# Side-chain changes in a nanobody against a DUF2653 protein

The target was a DUF2653 domain-containing protein from Bacillales: MEKITFAEEHLINAICIHVASKKQIQPQDVEVELMWDEEYGFSAEVYSLGRKQVFIEVNLIEAIRYYLETQMQLNPYTAGIELVLDEEEGIMAHVTYRS

The starting binder was a nanobody (VHH): QVQLVESGGGVVQPGRSLRLSCAASGFSISFYAMGWYRQAPGKQRELVASINPFGTTINYADSVKGRFTISRDNSKNTMYLQMNSLKPEDTAVYYCAKLGFSGGTPIADYWGQGTQVTVSS

Backbone model:
């Protein structure tokens, strides 16, 4: 069993890379703010090309899968992905591969 | 701030071995696939070997299969290339790289300065 933990800054980077690929811009031109809400769960505000978009949990997971495939050369579809809110570390993702 | 520093190059006779190291700073290699490229005089850079973060996917150029072994130690933020049975055609500057992939094709996002390997009698 292999395991990866995406800290908040790395989650933001994954989202930046994914959005940049889709919009054909550079990752540094994307700004992301991760959010958690008791009623709505995990989300992000994503700023690019002079616009703001709101990404929900499924979009965050899609960005992580994109990262696994394009940066880590791992199968994105066999990963177990869980978003968590840590009291001290903030919003994180746990990625697990079963062997 | 991102930095890749290759070491271990030198001049050796054919049939001998060298071990290259790549020390990374400014980022954690554990989140990236990594690779070794080489460039002989007058030629294009070519991918020699690549390795994913877990070491579960490893690729080699046909010209080095069976002779070269890529490895990584994520805890030391370091990647290695063991080069055995060296041949004159292995003469090149060797670069370590942080990789991304576009449609399964490796793309180097960042390169080190390189280390010279010369194989001659």
């Amino acid at each position: 069993m292999e395991k990866i933990t995406f800290a908040e800054e790395h989650l933001i980077n994954a989202i930046c890379i994914h959005v940049a690929s889709k919009k054909q811009i550079q990752p540094q031109d994307v700004e992301v703010e991760l959010m958690w809400d008791e009623e709505y769960g995990f989300s992000a505000e994503v700023y690019s090309l002079g616009r703001k978009q709101v990404f929900i949990e499924v979009n965050l997971i899609e960005a992580i899968r994109y990262y696994l495939e394009t940066q880590m050369q791992l199968n994105p579809y066999t990963a177990g992905i869980e978003l968590v809110l840590d009291e001290e570390e903030g919003i994180m993702a746990h990625v697990t591969y079963r062997s | 701030q991102v930095q890749l520093v290759e070491s271990g190059g030198g001049v050796v006779q054919p049939g001998r071995s060298l071990r290259l190291s790549c020390a990374a700073s400014g980022f954690s290699i554990s989140f990236y696939a990594m690779g070794w490229y080489r460039q002989a005089p007058g030629k294009q850079r070519e991918l020699v070997a690549s390795i994913n973060p877990f070491g579960t996917t490893i690729n080699y150029a046909d010209s080095v299969k069976g002779r070269f072994t890529i490895s990584r130690d994520n805890s030391k933020n370091t990647m290695y290339l063991q080069m055995n049975s060296l041949k004159p055609e292995d003469t090149a500057v060797y670069y370590c790289a942080k990789l991304g992939f576009s449609g399964g094709t490796p793309i180097a996002d960042y390169w080190g300065q390189g280390t010279q390997v010369t194989v001659s009698s």

Residues are numbered sequentially along each chain, not by an antibody scheme. All structures and outcomes were computed rather than measured, so every effect on binding is a prediction.

The site joined a target strand bearing Ile4 and Phe6 to helical residues, including His10, Tyr67 and Thr70 to Met72, and to Gln73 in a loop. In the binder's CDR1, Phe31 lay against Ile4, Phe6 and His10 and made a backbone hydrogen bond to Tyr67, while Ala33 paired its backbone with that of Gln71. In CDR2, Asn52 bonded to the backbone of Gln73, Pro53 met Met72, Thr57 met Gln73, and Phe54 rested among Glu2, Ile4, Leu74 and Tyr97. In CDR3, Phe101 leaned on Gln73 and paired its backbone with that of Thr70.

Each mutant was made from, and compared with, the best design so far, called the template.

## Threonine in place of Asn52

Threonine in place of Asn52 gave far weaker predicted binding than the template. This CDR2 asparagine had hydrogen-bonded to the backbone of target Gln73. The mutant could not be placed reliably on the target, so the cause was uncertain, but threonine may have lost that bond without offering enough nonpolar surface in return.

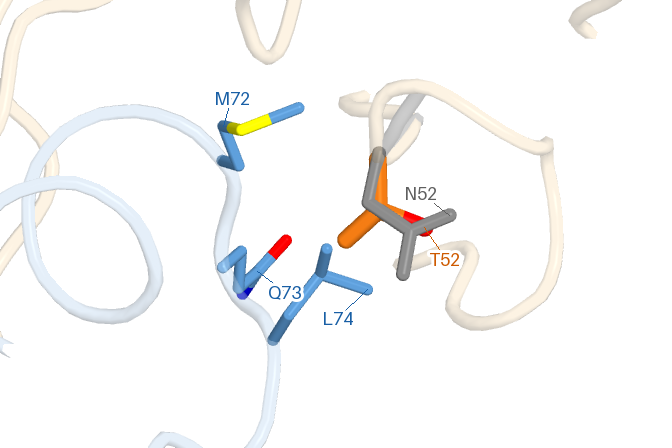
Threonine (orange) in place of Asn52 (gray), laid onto the template's pose beside target Met72, Gln73 and Leu74 (blue). Each close-up shows one of several predicted models, with close polar atoms joined by dashes; the description keeps to bonds found in a majority of the models.

## Threonine in place of Phe54, histidine in place of Phe101

When threonine in place of Phe54 and histidine in place of Phe101 were modeled, the complex was greatly destabilized. One ring had covered the patch around target Ile4 and Leu74, and the other had rested on Gln73. Both replacements were more polar, but no dependable pose emerged and their effects could not be separated.

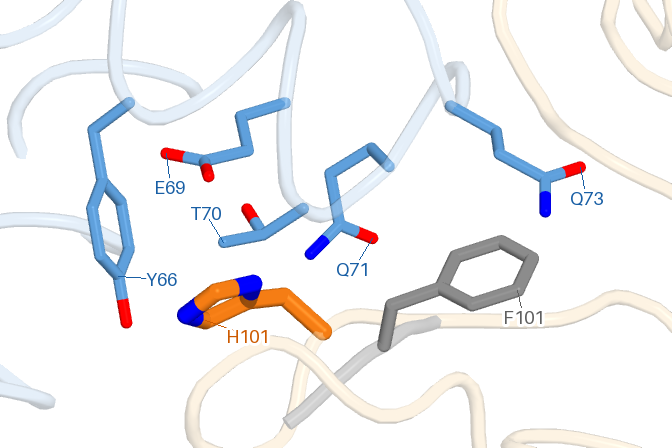
Histidine in place of Phe101, laid onto the template's pose near target Thr70, Gln71 and Gln73.

## Phenylalanine in place of Tyr32

Consider phenylalanine in place of Tyr32, which worsened predicted binding. The CDR1 tyrosine had only grazed target Asn13, Tyr67 and Gln71. Without its hydroxyl, the ring still brushed the last two but no longer reached Asn13, a small difference that did not clearly explain the loss.

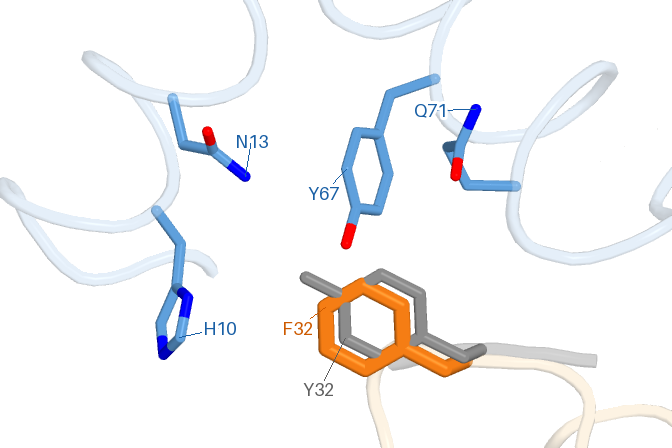
Phenylalanine in place of Tyr32, with target His10, Asn13, Tyr67 and Gln71.

## Asparagine in place of Phe54

With asparagine in place of Phe54, predicted binding went down sharply. The CDR2 ring had lain against target Glu2, Ile4, Leu74 and Tyr97, whereas the mutant had no well-defined position. A small polar amide was probably a poor cover for this largely hydrophobic patch.

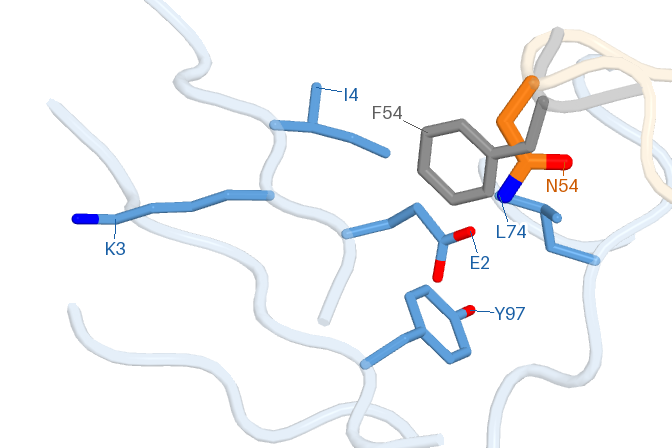
Asparagine in place of Phe54, laid onto the template's pose near target Glu2, Ile4, Leu74 and Tyr97.

## Lysine in place of Tyr32, tyrosine in place of Phe54

Against the template, the mutant with lysine in place of Tyr32 and tyrosine in place of Phe54 was predicted to bind far more weakly. Its geometry was unresolved. Lysine brought a charge where a ring had skimmed target Tyr67 and Gln71, and tyrosine added a hydroxyl to the ring that had met Ile4 and Leu74. Either group could have been costly to remove from water.

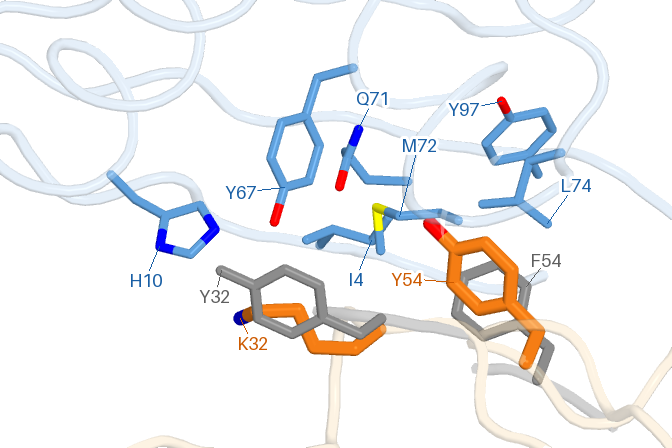
Tyrosine in place of Phe54 and lysine in place of Tyr32, laid onto the template's pose near target Ile4, Tyr67, Gln71 and Leu74.

## Phenylalanine in place of Tyr32, leucine in place of Phe101

When phenylalanine in place of Tyr32 and leucine in place of Phe101 were modeled, the complex was destabilized. Leucine removed the flat face that had met target Gln73, but the new contacts were too uncertain to read. Since the change at position 32 had been unfavorable alone, leucine's share remained unknown.

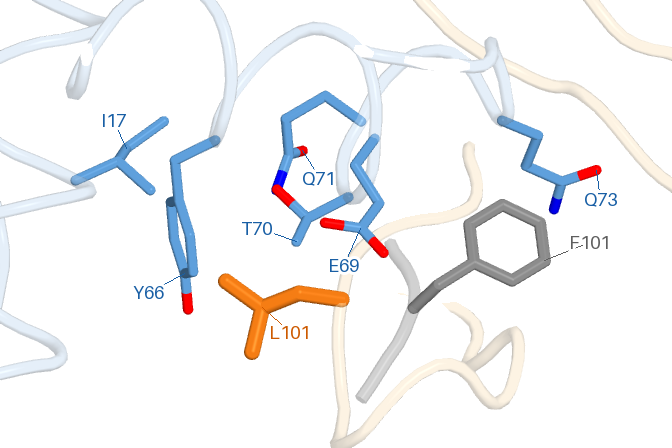
Leucine in place of Phe101, with target Glu69, Thr70, Gln71 and Gln73.

## Phenylalanine in place of Tyr32 and of Leu99

Consider phenylalanine in place of both Tyr32 and Leu99, which greatly worsened predicted binding. Leu99, in CDR3, had made only glancing contact with target Gln71. A bulkier ring might have crowded the binding loops, although there was no trustworthy pose to confirm this.

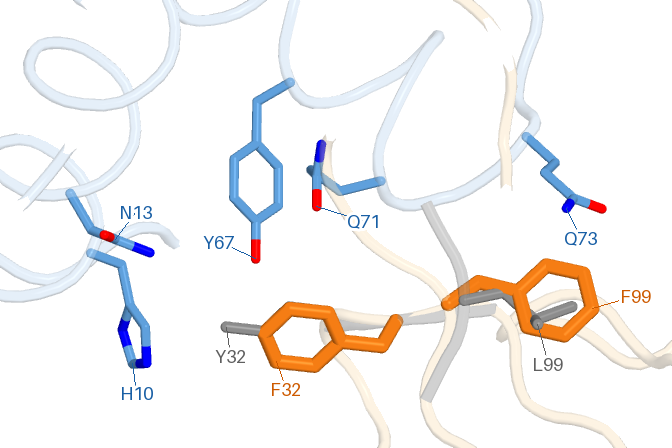
Phenylalanine in place of Tyr32 and Leu99, with target Asn13, Tyr67 and Gln71.

## Glycine in place of Phe31, leucine in place of Phe101

With glycine in place of Phe31 and leucine in place of Phe101, predicted binding fell steeply. Glycine left nothing to cover target Ile4, Phe6 and His10 and may also have loosened CDR1. The ring against Gln73 disappeared at the same time, and the binder found no convincing position.

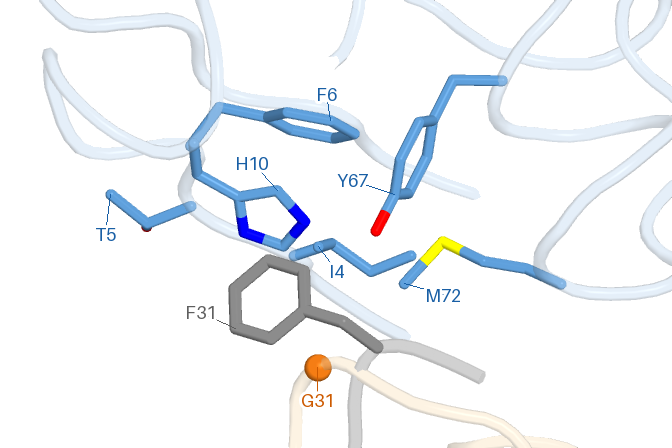
Glycine in place of Phe31, with target Ile4, Phe6, His10 and Tyr67.

## Leucine in place of Phe31, aspartate in place of Leu99

Leucine in place of Phe31 with aspartate in place of Leu99 gave far weaker computed binding than the template. Leucine offered less surface for target Ile4, Phe6 and His10, while aspartate put a charge at a position that had bordered Gln71. With the pose in doubt, either could have been responsible.

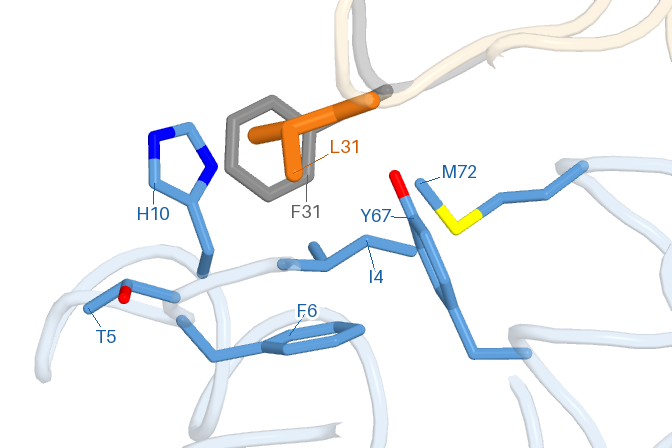
Leucine in place of Phe31, with target Ile4, Phe6, His10 and Met72.

## Methionine in place of Asn52

When methionine in place of Asn52 was modeled, the complex was stabilized. The hydrogen bond to the target's Gln73 backbone gave way to packing against Met72 and Gln73, suggesting that nonpolar contact served this position better.

The binder also shifted. Its Phe31 left target Ile4 and Phe6 for Glu9 and Asn13, its Tyr32 reached Ile17, and its Phe54 lost Glu2. The gain may have owed something to this rearrangement. This mutant replaced the starting design as the template.

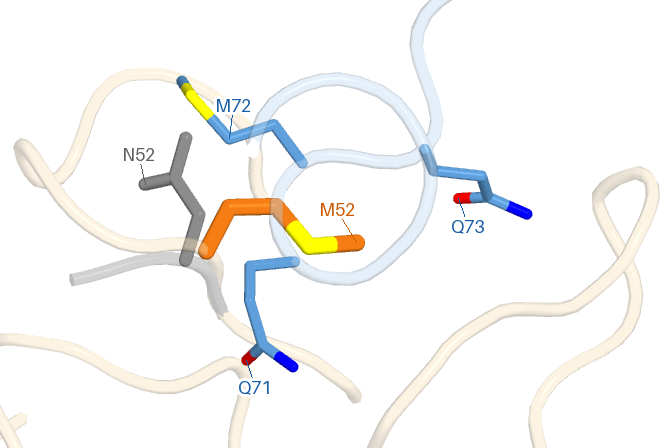
Methionine in place of Asn52, with the earlier binder laid onto the mutant's pose near target Gln71, Met72 and Gln73.

## Glutamate in place of Gly100, arginine in place of Ser102

Consider glutamate in place of Gly100 and arginine in place of Ser102, which together improved predicted binding. In CDR3, Glu100 brushed target Tyr66 as well as the Thr70 and Gln71 that glycine had grazed. Arg102, like the serine, made no lasting contact. Binder Ala33 gained packing against Gln71, but the new side chains' own contacts did little to explain the result. Both changes were carried forward.

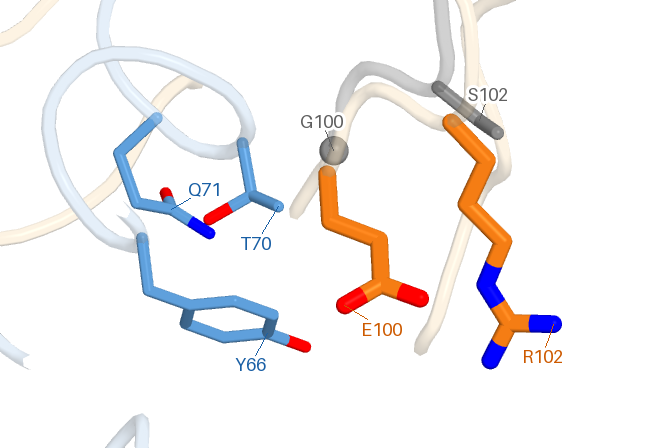
Glutamate in place of Gly100 and arginine in place of Ser102, with target Tyr66, Thr70 and Gln71.

## Leucine in place of Phe54, tyrosine in place of Phe101

With leucine in place of Phe54 and tyrosine in place of Phe101, predicted binding dropped sharply. By now Phe54 sat among target Ile4, Phe6, His10 and Met72, whereas leucine reached only Leu74. Tyr101 made a backbone hydrogen bond to Gln71 but lost the backbone pairing with Thr70 and the packing against Thr70 and Gln73.

The binder moved too, its Phe31 returning from target Glu9 and Asn13 to Ile4 and Phe6, and its Tyr32 leaving Ile17. Either change could have prompted this, and neither was kept.

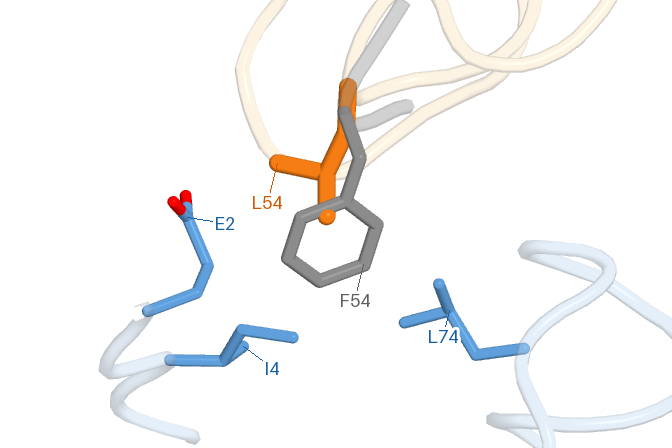
Leucine in place of Phe54, with the earlier binder laid onto the mutant's pose near target Glu2, Ile4 and Leu74.

## Valine in place of Phe54, isoleucine in place of Thr56

Compared with the template, valine in place of Phe54 and isoleucine in place of Thr56 gave far weaker predicted binding. No reliable complex was obtained. Valine was probably too short to span target Ile4, Phe6, His10 and Met72. Binder Thr56 had only skirted Met72, though its replacement may also have contributed.

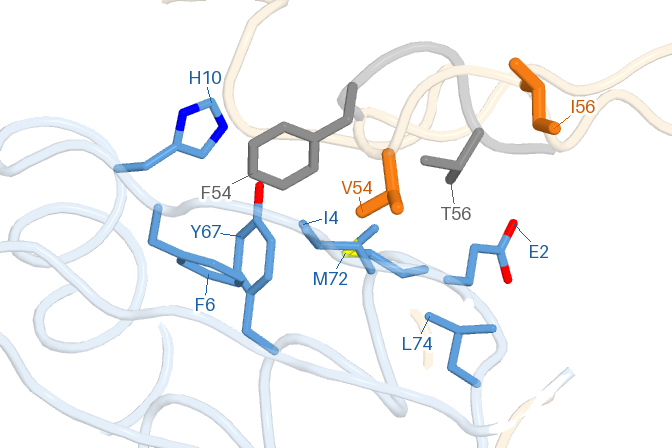
Valine in place of Phe54 and isoleucine in place of Thr56, laid onto the template's pose near target Ile4, Phe6, His10 and Met72.

## Phenylalanine in place of Tyr32, valine in place of Met52

When phenylalanine in place of Tyr32 and valine in place of Met52 were modeled, the complex was stabilized. Phe32 kept target Ile17 and added Pro27. Val52 lay against Gln71 and Met72, where the template's methionine had met only Met72.

Phenylalanine at position 32 had been unfavorable in the starting design, but the ring now faced nonpolar neighbors, which may have suited the loss of its hydroxyl. Valine resembles the earlier threonine in shape but is wholly nonpolar. Neither change could be credited alone, and both entered the template.

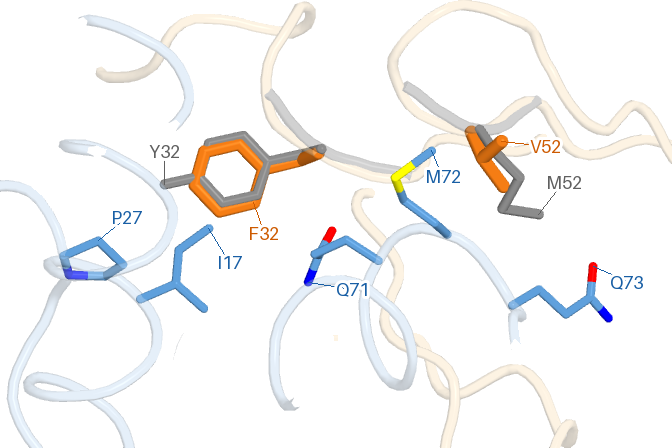
Phenylalanine in place of Tyr32 and valine in place of Met52, with target Ile17, Pro27, Gln71 and Met72.

## Leucine in place of Phe101, alanine in place of Tyr110

Consider leucine in place of Phe101 and alanine in place of Tyr110, which greatly worsened predicted binding. Leu101 retained the backbone bond to target Thr70 and the contact with Gln73, but no longer packed against Thr70. Alanine removed a CDR3 hydrogen bond to target Gln26, and binder Ala33 and Val52 both lost their packing against Gln71. Any of these losses could have mattered.

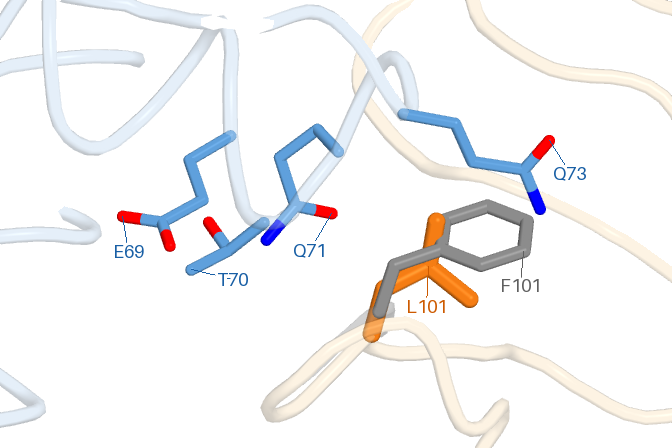
Leucine in place of Phe101, with target Glu69, Thr70, Gln71 and Gln73.

## Asparagine in place of Phe101

With asparagine in place of Phe101, predicted binding went down steeply. The backbone bond to target Thr70 and the contact with Gln73 survived, but the packing against Thr70 did not. This single change suggested that the backbone bond was not enough and that the ring's broad face was important.

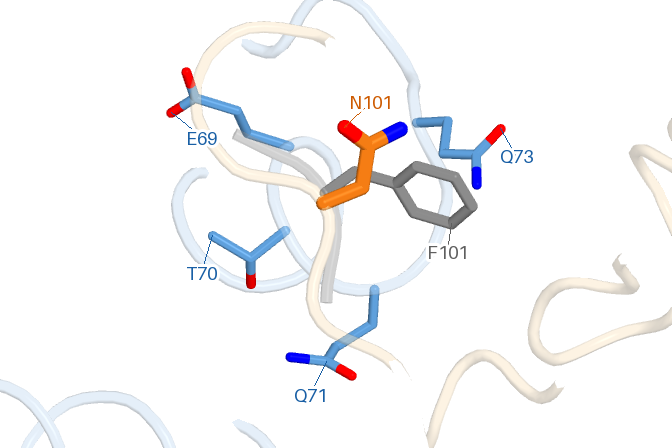
Asparagine in place of Phe101, with target Glu69, Thr70, Gln71 and Gln73.

## Glutamine in place of Phe31

Glutamine in place of Phe31 gave far weaker predicted binding than the template. It kept the contacts with target His10 and Asn13 and the backbone bond to Tyr67, lost Glu9, and gained a hydrogen bond to Asn13. Because an amide bonds readily to water anyway, the new bond probably could not repay the loss of aromatic packing.

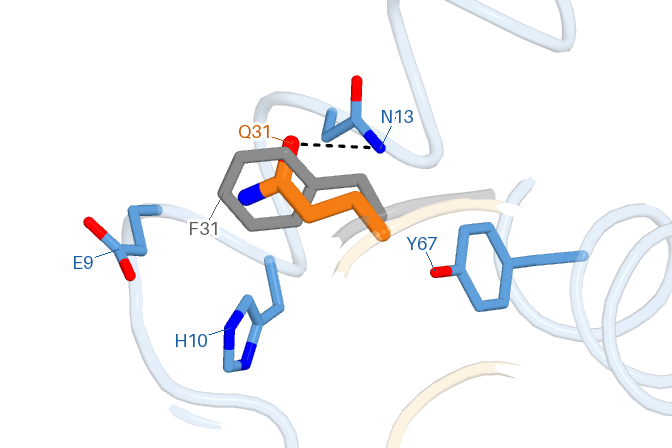
Glutamine in place of Phe31, with target Glu9, His10, Asn13 and Tyr67.

## The final design and the target's preferences

The best design overall had this sequence: QVQLVESGGGVVQPGRSLRLSCAASGFSISFFAMGWYRQAPGKQRELVASIVPFGTTINYADSVKGRFTISRDNSKNTMYLQMNSLKPEDTAVYYCAKLEFRGGTPIADYWGQGTQVTVSS

It carried phenylalanine in place of Tyr32, valine in place of Asn52, glutamate in place of Gly100 and arginine in place of Ser102. It was predicted to bind far better than the starting design, with a confidently modeled interface.

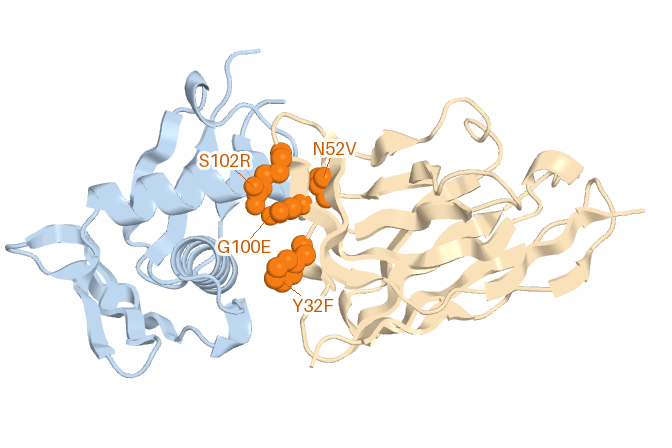
The whole final complex, with the target pale blue, the binder pale orange and the side chains that differ from the start as orange spheres.

The predictions favored three binder phenylalanines as the core of the interface: Phe31 against target Glu9, His10 and Asn13; Phe54 among Ile4, Phe6, His10 and Met72; and Phe101 against Thr70 and Gln73. They also favored a nonpolar residue at binder position 52 beside target Met72 and, in company with Val52, a ring without a hydroxyl at position 32 facing Ile17 and Pro27. Binder Glu100 and Arg102 helped as a pair, for unclear reasons.

Binder Pro53 added packing against target Tyr67, Gln71 and Met72. Hydrogen bonds ran from the backbones of binder residues 31, 33 and 101 to target Tyr67, Gln71 and Thr70, and from binder Asn59 and Tyr110 to target Gln73 and Gln26.

The clearest thing to avoid was a polar amide in place of any of the three core rings. Every mutant that replaced one of them lost predicted binding, although the aliphatic and aromatic substitutes were tried only alongside other changes.